Substitutions in a minibinder against a HEAT repeat domain-containing protein

The target is a HEAT repeat domain-containing protein from a Betaproteobacteria bacterium.

Target sequence: MESEETLRWPTNLDRPAIEQRIAQARAIAEKNGWQELVPLLSGLEGKPAAEIAKKVMAALDWLQTQPEQRQFALQLQMVALNLKNLKK

Starting binder: SSALELILKFFHKRQRKYLKDLVNDDEEEDDEEDEIAKAMVEFRAEMREEMEDEDEDVDLDVVLERFRERFKGREDIFEKFVSALFEFLRAN

This is the structural model for those sequences.
């Protein structure tokens, strides 16, 4: 059984998949007590791409100052690559 | 202080620009910028897996060789990446 070649880092996620990844990131931030991130990643379902991009950009700016959270920042950077898919 | 810190700052600045274009413009950028952005995230993911020590540094020549291989057959994209990186390094 052979599977199709898949992207190492998906760049074609649709809106539900993007929102699920953001919700997962928010849950991780809540569990770890990262209070600067929780409001930025909250309430984004159904929002315009520009608003989501603004919040993700602010989250990544904060994460740039947090070297111990580089693995988590990478996951959010992957989500950021997909945000242009939210445009209609 | 290190080459790694500068490269990560460069990647962050490029991703910020990518997101800011999305916030302001809503226009589709060319596919060369998309490929550079993807390659930067891939490189960062590979570095995190390969580096056991947070204090490890990276050689700029290793970075350039990694991106040359990533863009093999697309030297125009590689040259665009190199030009942007060296412009950033001159400013910092």

All structures and binding changes here are computed predictions, not measurements.

The first mutant changes binder H to M at position 12, D to S at 34 and E to L at 42. Its predicted binding verdict is strongly unfavorable against the starting design, which remains the baseline. Originally, binder H12 hydrogen bonds to target D61, D34 forms a salt bridge with target K84, and E42 rests against target W9. The mutant cannot be placed reliably, so which change matters is unclear.

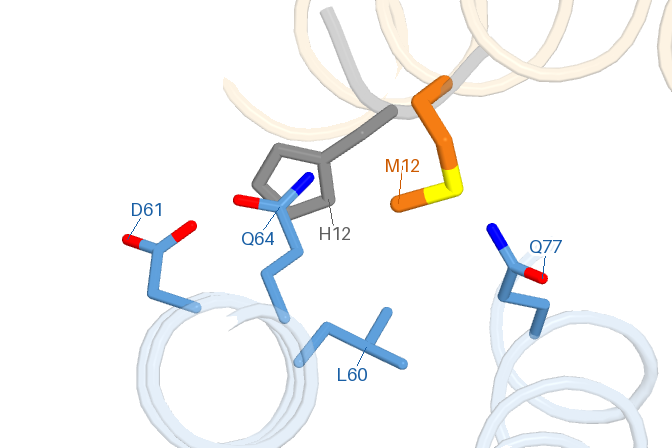
H to M at binder position 12 near target L60, D61 and Q64, with the old side chain gray, the new one orange and target residues blue. Here and below, any dashes link polar atoms that lie close in one sampled model; the text counts only contacts that most of the models share.

Per the model, D to F at position 25, E to D at 42 and E to Q at 46 appear to compromise binding. Binder F25 gains contact with target A50, but the shorter D42 hardly reaches target W9, a possible cause. Position 46 has no consistent partner either way.

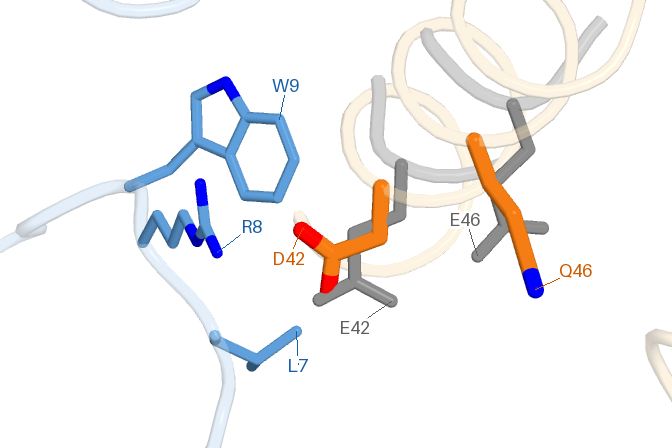
E to D at binder position 42 and E to Q at 46, with target L7, R8 and W9.

The binder bearing L to V at position 8, L to Q at 22 and E to I at 42 is predicted to stick far worse than the baseline. No dependable complex emerges. Binder L22 normally sits among target A53, L83, K84 and K87, where a polar amide probably substitutes poorly for leucine.

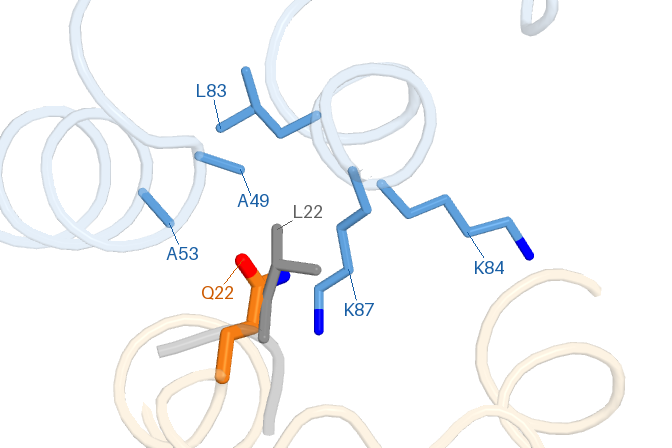
L to Q at binder position 22, overlaid on the baseline pose near target A53, L83, K84 and K87.

For L to G at position 19, E to T at 42 and E to L at 46, the computed verdict is strongly unfavorable. The mutant's placement is uncertain. Glycine removes the side chain that covers target V56, M57 and A80, and may also loosen the binder's first helix.

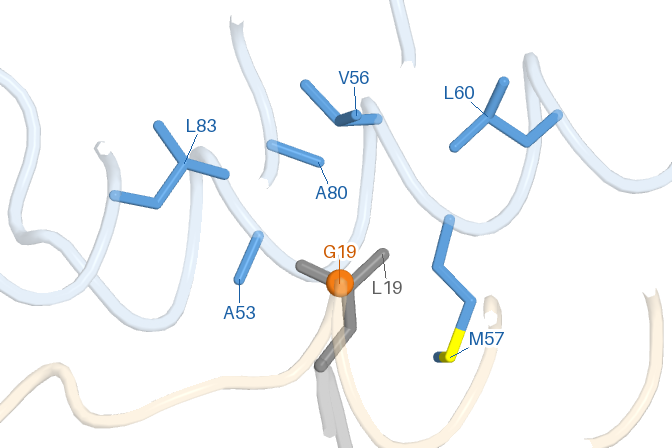
L to G at binder position 19, overlaid on the baseline pose near target V56, M57 and A80.

In the prediction, Y to F at position 18 and V to I at 23 appear to boost binding, and this mutant becomes the baseline. Binder F18 gives up tyrosine's hydrogen bond to the backbone of target L81 and lies against target L81 and K84. Binder I23 keeps target A53 and K54 and extends to M57. Added nonpolar contact plausibly helps, though neither substitution is tested alone.

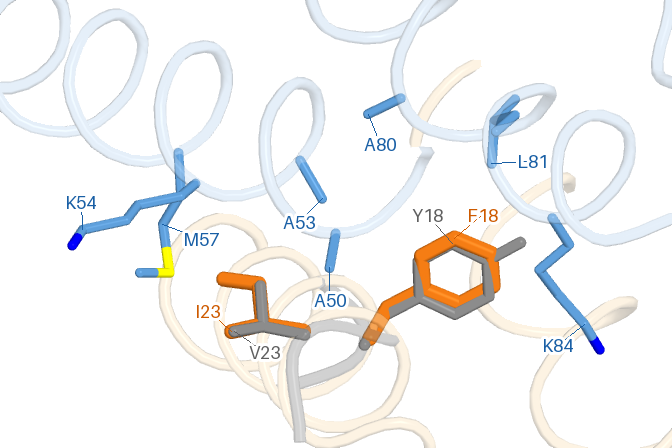
V to I at binder position 23 and Y to F at 18, with target A53, M57, L81 and K84.

With L to S at position 8, L to Y at 19 and A to Y at 37, the binder is expected to hold far less well than the baseline. There is no trustworthy structure to explain this. Tyrosine may be too bulky and polar for the space binder L19 occupies beside target M57 and A80.

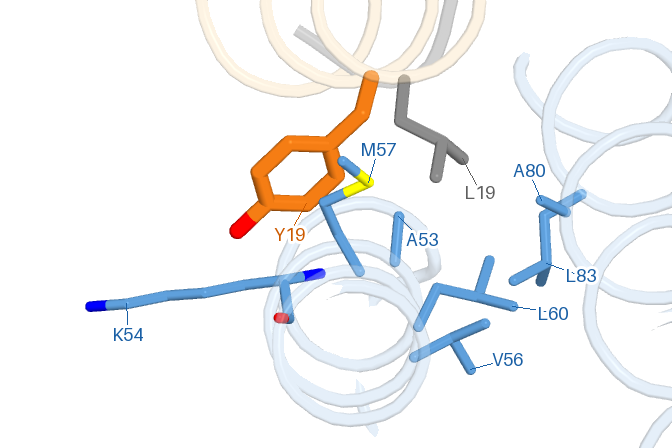
L to Y at binder position 19, with target V56, M57 and A80.

Looking at H to S at position 12, Q to N at 15 and K to Q at 20, the predicted verdict is strongly unfavorable. Binder S12 loses target L60 and the hydrogen bond to D61. Binder N15 still bonds to target Q77 but no longer reaches L60 or A80, and binder Q20 only grazes target M57. The shorter side chains seem to leave the first helix poorly anchored.

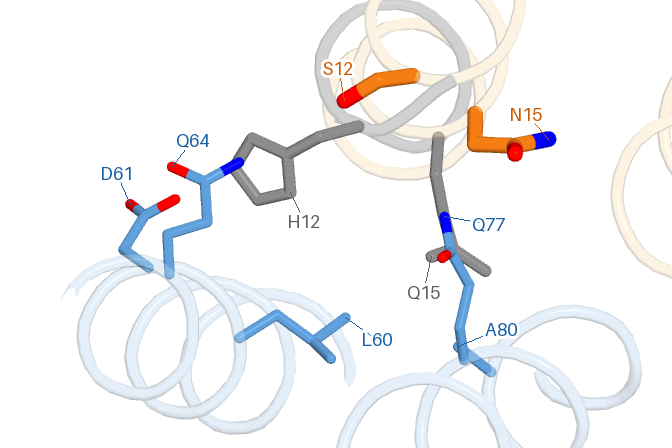
Q to N at binder position 15 and H to S at 12, with target L60, D61 and Q77.

As modelled, L to S at position 22 and I to Q at 23 appear to compromise binding severely. No clear binding arrangement is found. Both original residues flank target A53, so making them polar probably strips a hydrophobic anchor from the end of the binder's first helix.

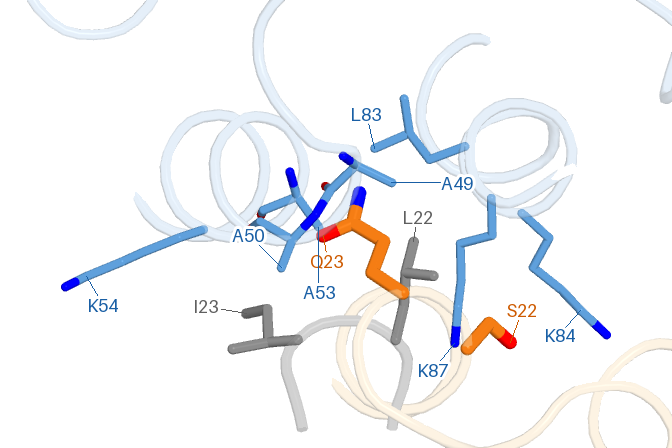
L to S at binder position 22 and I to Q at 23, overlaid on the baseline pose near target A53, K54 and L83.

The binder bearing F to Y at position 18, D to G at 25 and V to I at 41 is predicted to stick about as well as the baseline, which is retained. Binder Y18 hydrogen bonds to the target backbone at L81 and K84, G25 loses a salt bridge to target K87, and I41 keeps valine's partners. Gains and losses may cancel.

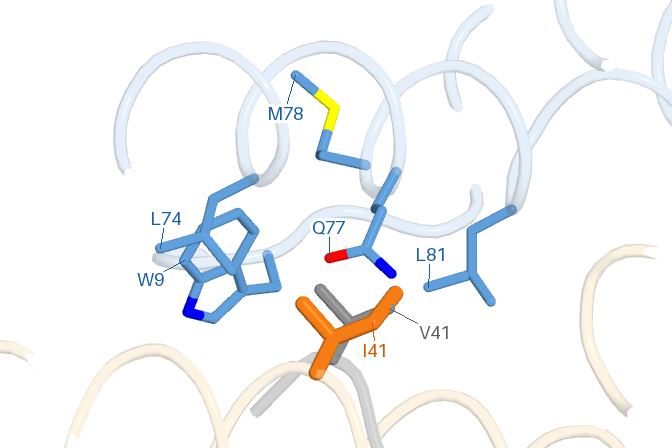
V to I at binder position 41, with target W9, Q77 and L81.

For D to K at position 34, V to I at 41 and R to Q at 44, the computed verdict is strongly favorable, and all three enter the baseline. On the binder's second helix, K34 trades a salt bridge with target K84 for contact with target T11 and L81. Binder I41 meets target M78 in place of L81, while binder Q44 touches target L74 and hydrogen bonds to Q77. Removing a positive charge near target R70 may also help. Since I41 also appears in the preceding neutral mutant, it seems unlikely to explain the gain alone.

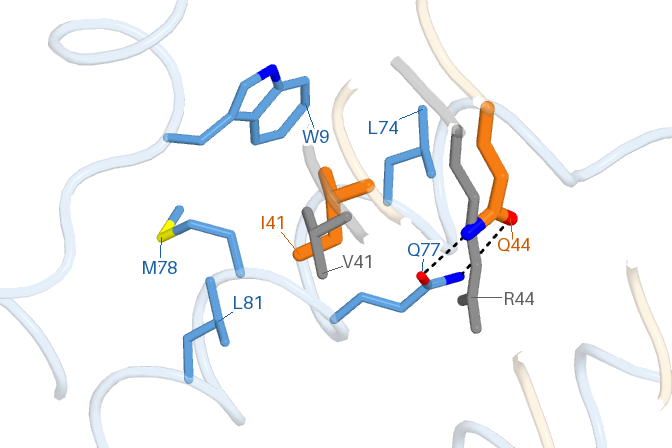
V to I at binder position 41 and R to Q at 44, with target W9, L74, Q77 and M78.

Per the model, L to F at position 19, Q to K at 44 and A to M at 45 appear to weaken binding greatly. The complex is too uncertain to interpret. Phenylalanine may crowd the leucine site, and lysine returns positive charge to where binder Q44 bonds to target Q77.

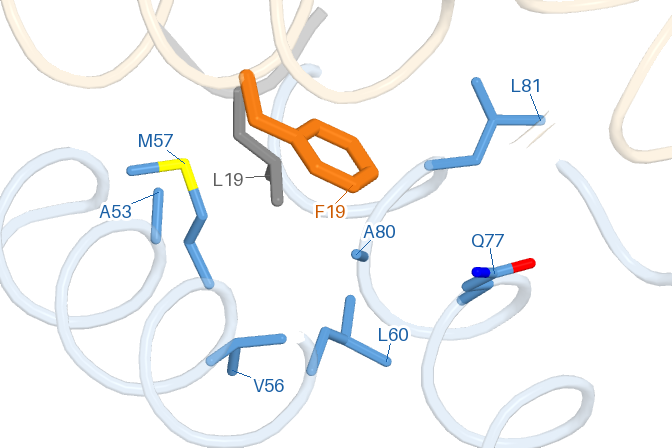
L to F at binder position 19, with target V56, M57, L60 and A80.

The mutant with L to R at position 22, D to N at 25 and A to E at 37 is predicted to hold far worse than the baseline. Binder R22 keeps most of leucine's neighbors and bonds to the backbone of target L86, while E37 meets target L81. Both put charge against nonpolar surface, a likely cost, and binder N25 forfeits the salt bridge to target K87.

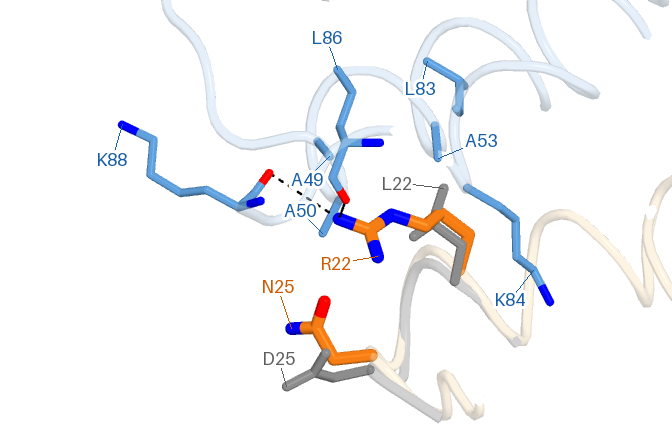
L to R at binder position 22 and D to N at 25, with target A50, A53, L83 and L86.

Looking at Q to E at position 15 and E to L at 42, the modelled verdict is strongly unfavorable. Binder E15 still meets target L60 and Q77, and L42 leans on target W9, but binder H12 loses packing against target L60 and D61. Partly burying a carboxylate at position 15 may be costly, though the contacts do not settle this.

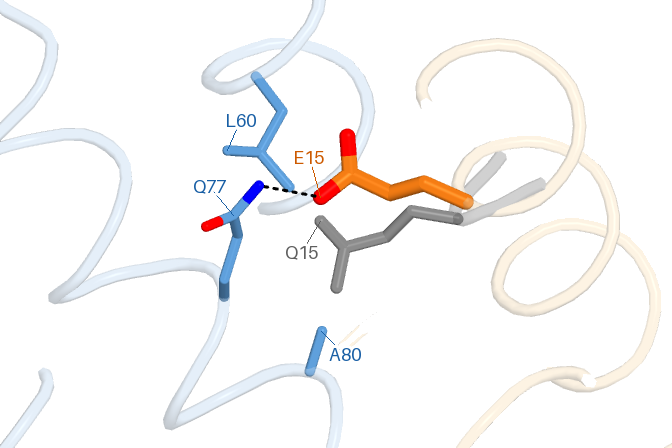
Q to E at binder position 15, with target L60, Q77 and A80.

In the prediction, H to L at position 12, L to F at 19 and R to H at 48 appear to compromise binding heavily. Binder L12 cannot hydrogen bond to target D61. Binder F19 stays in the hydrophobic patch, but its neighbors Q15, R16 and K20 lose packing, suggesting a displaced helix. A new hydrogen bond from binder H48 to target Q71 does not compensate.

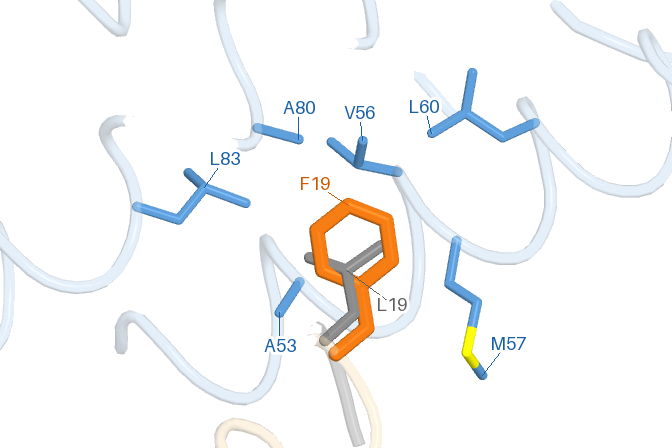
L to F at binder position 19, with target V56, M57, L60 and A80.

The binder bearing L to F at position 19, E to I at 42 and E to K at 49 is expected to stick far worse than the baseline. It has no reliable docked position. Besides possible crowding at position 19, lysine replaces the salt bridge between binder E49 and target R8 with likely repulsion.

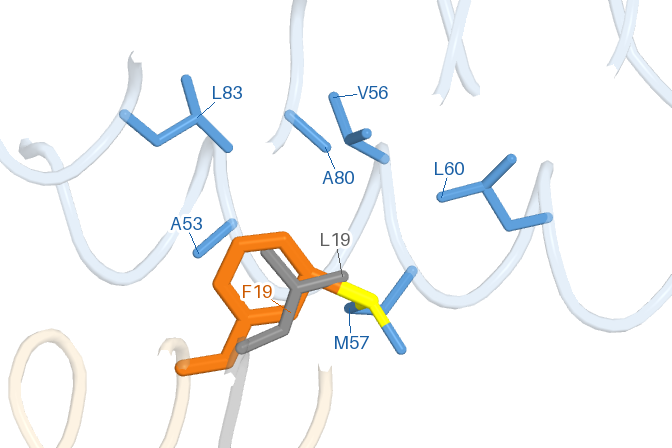
L to F at binder position 19, with target A53, M57, A80 and L83.

For H to S at position 12, I to Y at 23 and R to Q at 48, the predicted verdict is strongly unfavorable. The new contacts cannot be read with confidence. Serine probably loses the bond to target D61 again, and tyrosine may be too large beside target A53, K54 and M57.

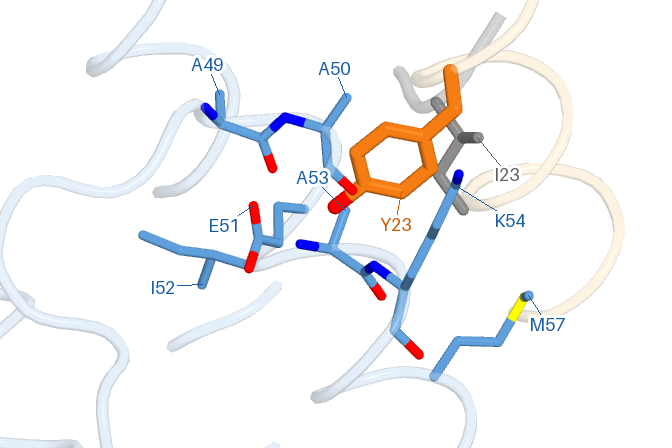
I to Y at binder position 23, overlaid on the baseline pose near target A53, K54 and M57.

As modelled, K to Q at position 20, A to F at 37 and R to F at 48 appear to boost binding, and all three join the baseline. Binder A37 and R48 scarcely reach the target, whereas F37 covers target Q77, A80 and L81, and F48 lies against target R70, Q71 and L74. The rings plausibly fill unused surface, outweighing binder Q20's reduced contact with target M57.

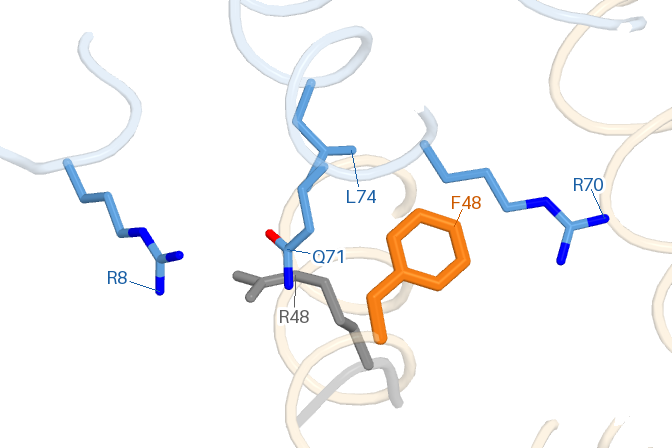
R to F at binder position 48, with target R70, Q71 and L74.

With R to K at position 16, F to H at 48 and E to R at 49, the binder is predicted to hold less well than the baseline. Binder K16 preserves the salt bridge to target D61. The likelier costs are binder H48 losing target L74 and binder R49 facing target R8 with a like charge.

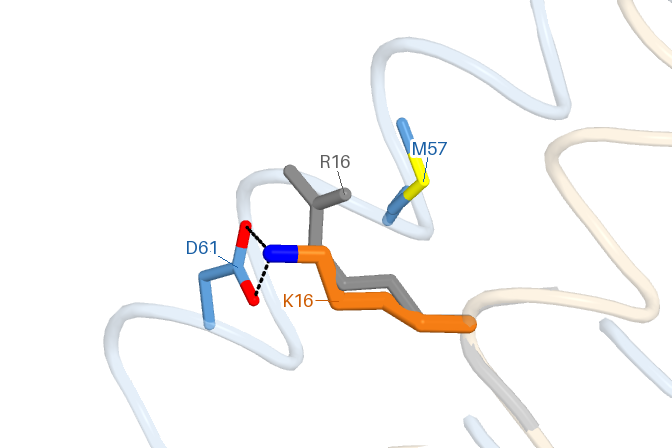
R to K at binder position 16, with target M57 and D61.

Looking at L to S at position 4, K to M at 9 and I to V at 23, the computed verdict is neutral, and the baseline stands. Binder positions 4 and 9 are peripheral. Binder V23 loses target M57 while binder Q20 picks it up, which may even things out.

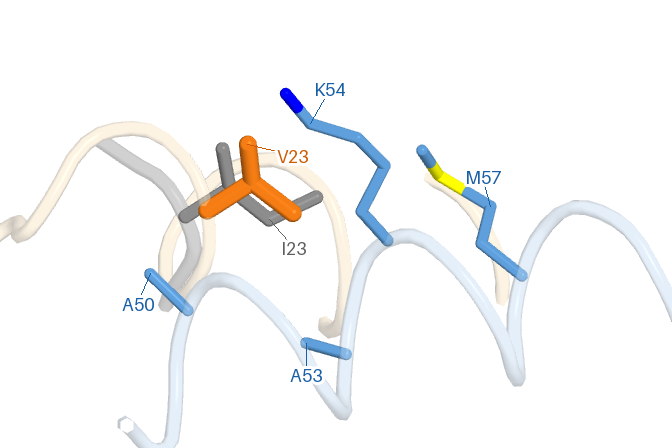
I to V at binder position 23, with target A53, K54 and M57.

The best design carries F18, Q20, I23, K34, F37, I41, Q44 and F48. It has a confidently modelled interface and is predicted to bind far better than the start.

Final binder: SSALELILKFFHKRQRKFLQDLINDDEEEDDEEKEIFKAMIEFQAEMFEEMEDEDEDVDLDVVLERFRERFKGREDIFEKFVSALFEFLRAN

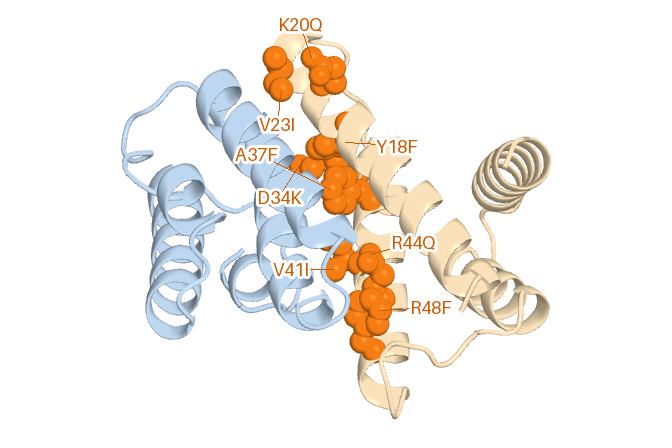
The final complex, with the target pale blue, the binder pale orange and side chains that differ from the start as orange spheres.

On the binder's first helix, the predictions favor aliphatic side chains against the target patch around A53, M57, A80 and L83: leucine at 19 and 22, and isoleucine or valine at 23. Position 18 accepts phenylalanine or tyrosine. Beside these, binder H12 and R16 supply polar partners for target D61, and a neutral Q15 does so for target Q77.

On the second helix, they favor K34, I41 and Q44 as a group, along target W9, L74, Q77, M78 and L81, with phenylalanines at 37 and 48 extending the covered surface. Acidic binder residues at 25 and 49 complement target K87 and R8.

The predictions disfavor glycine or aromatics at binder position 19, polar residues at 22 and 23, replacing H12 or Q15, and positive charge at 49. Every mutant that replaces binder E42 also fares worse, without a clear structural reason. All these substitutions come in combinations, so each preference is an inference.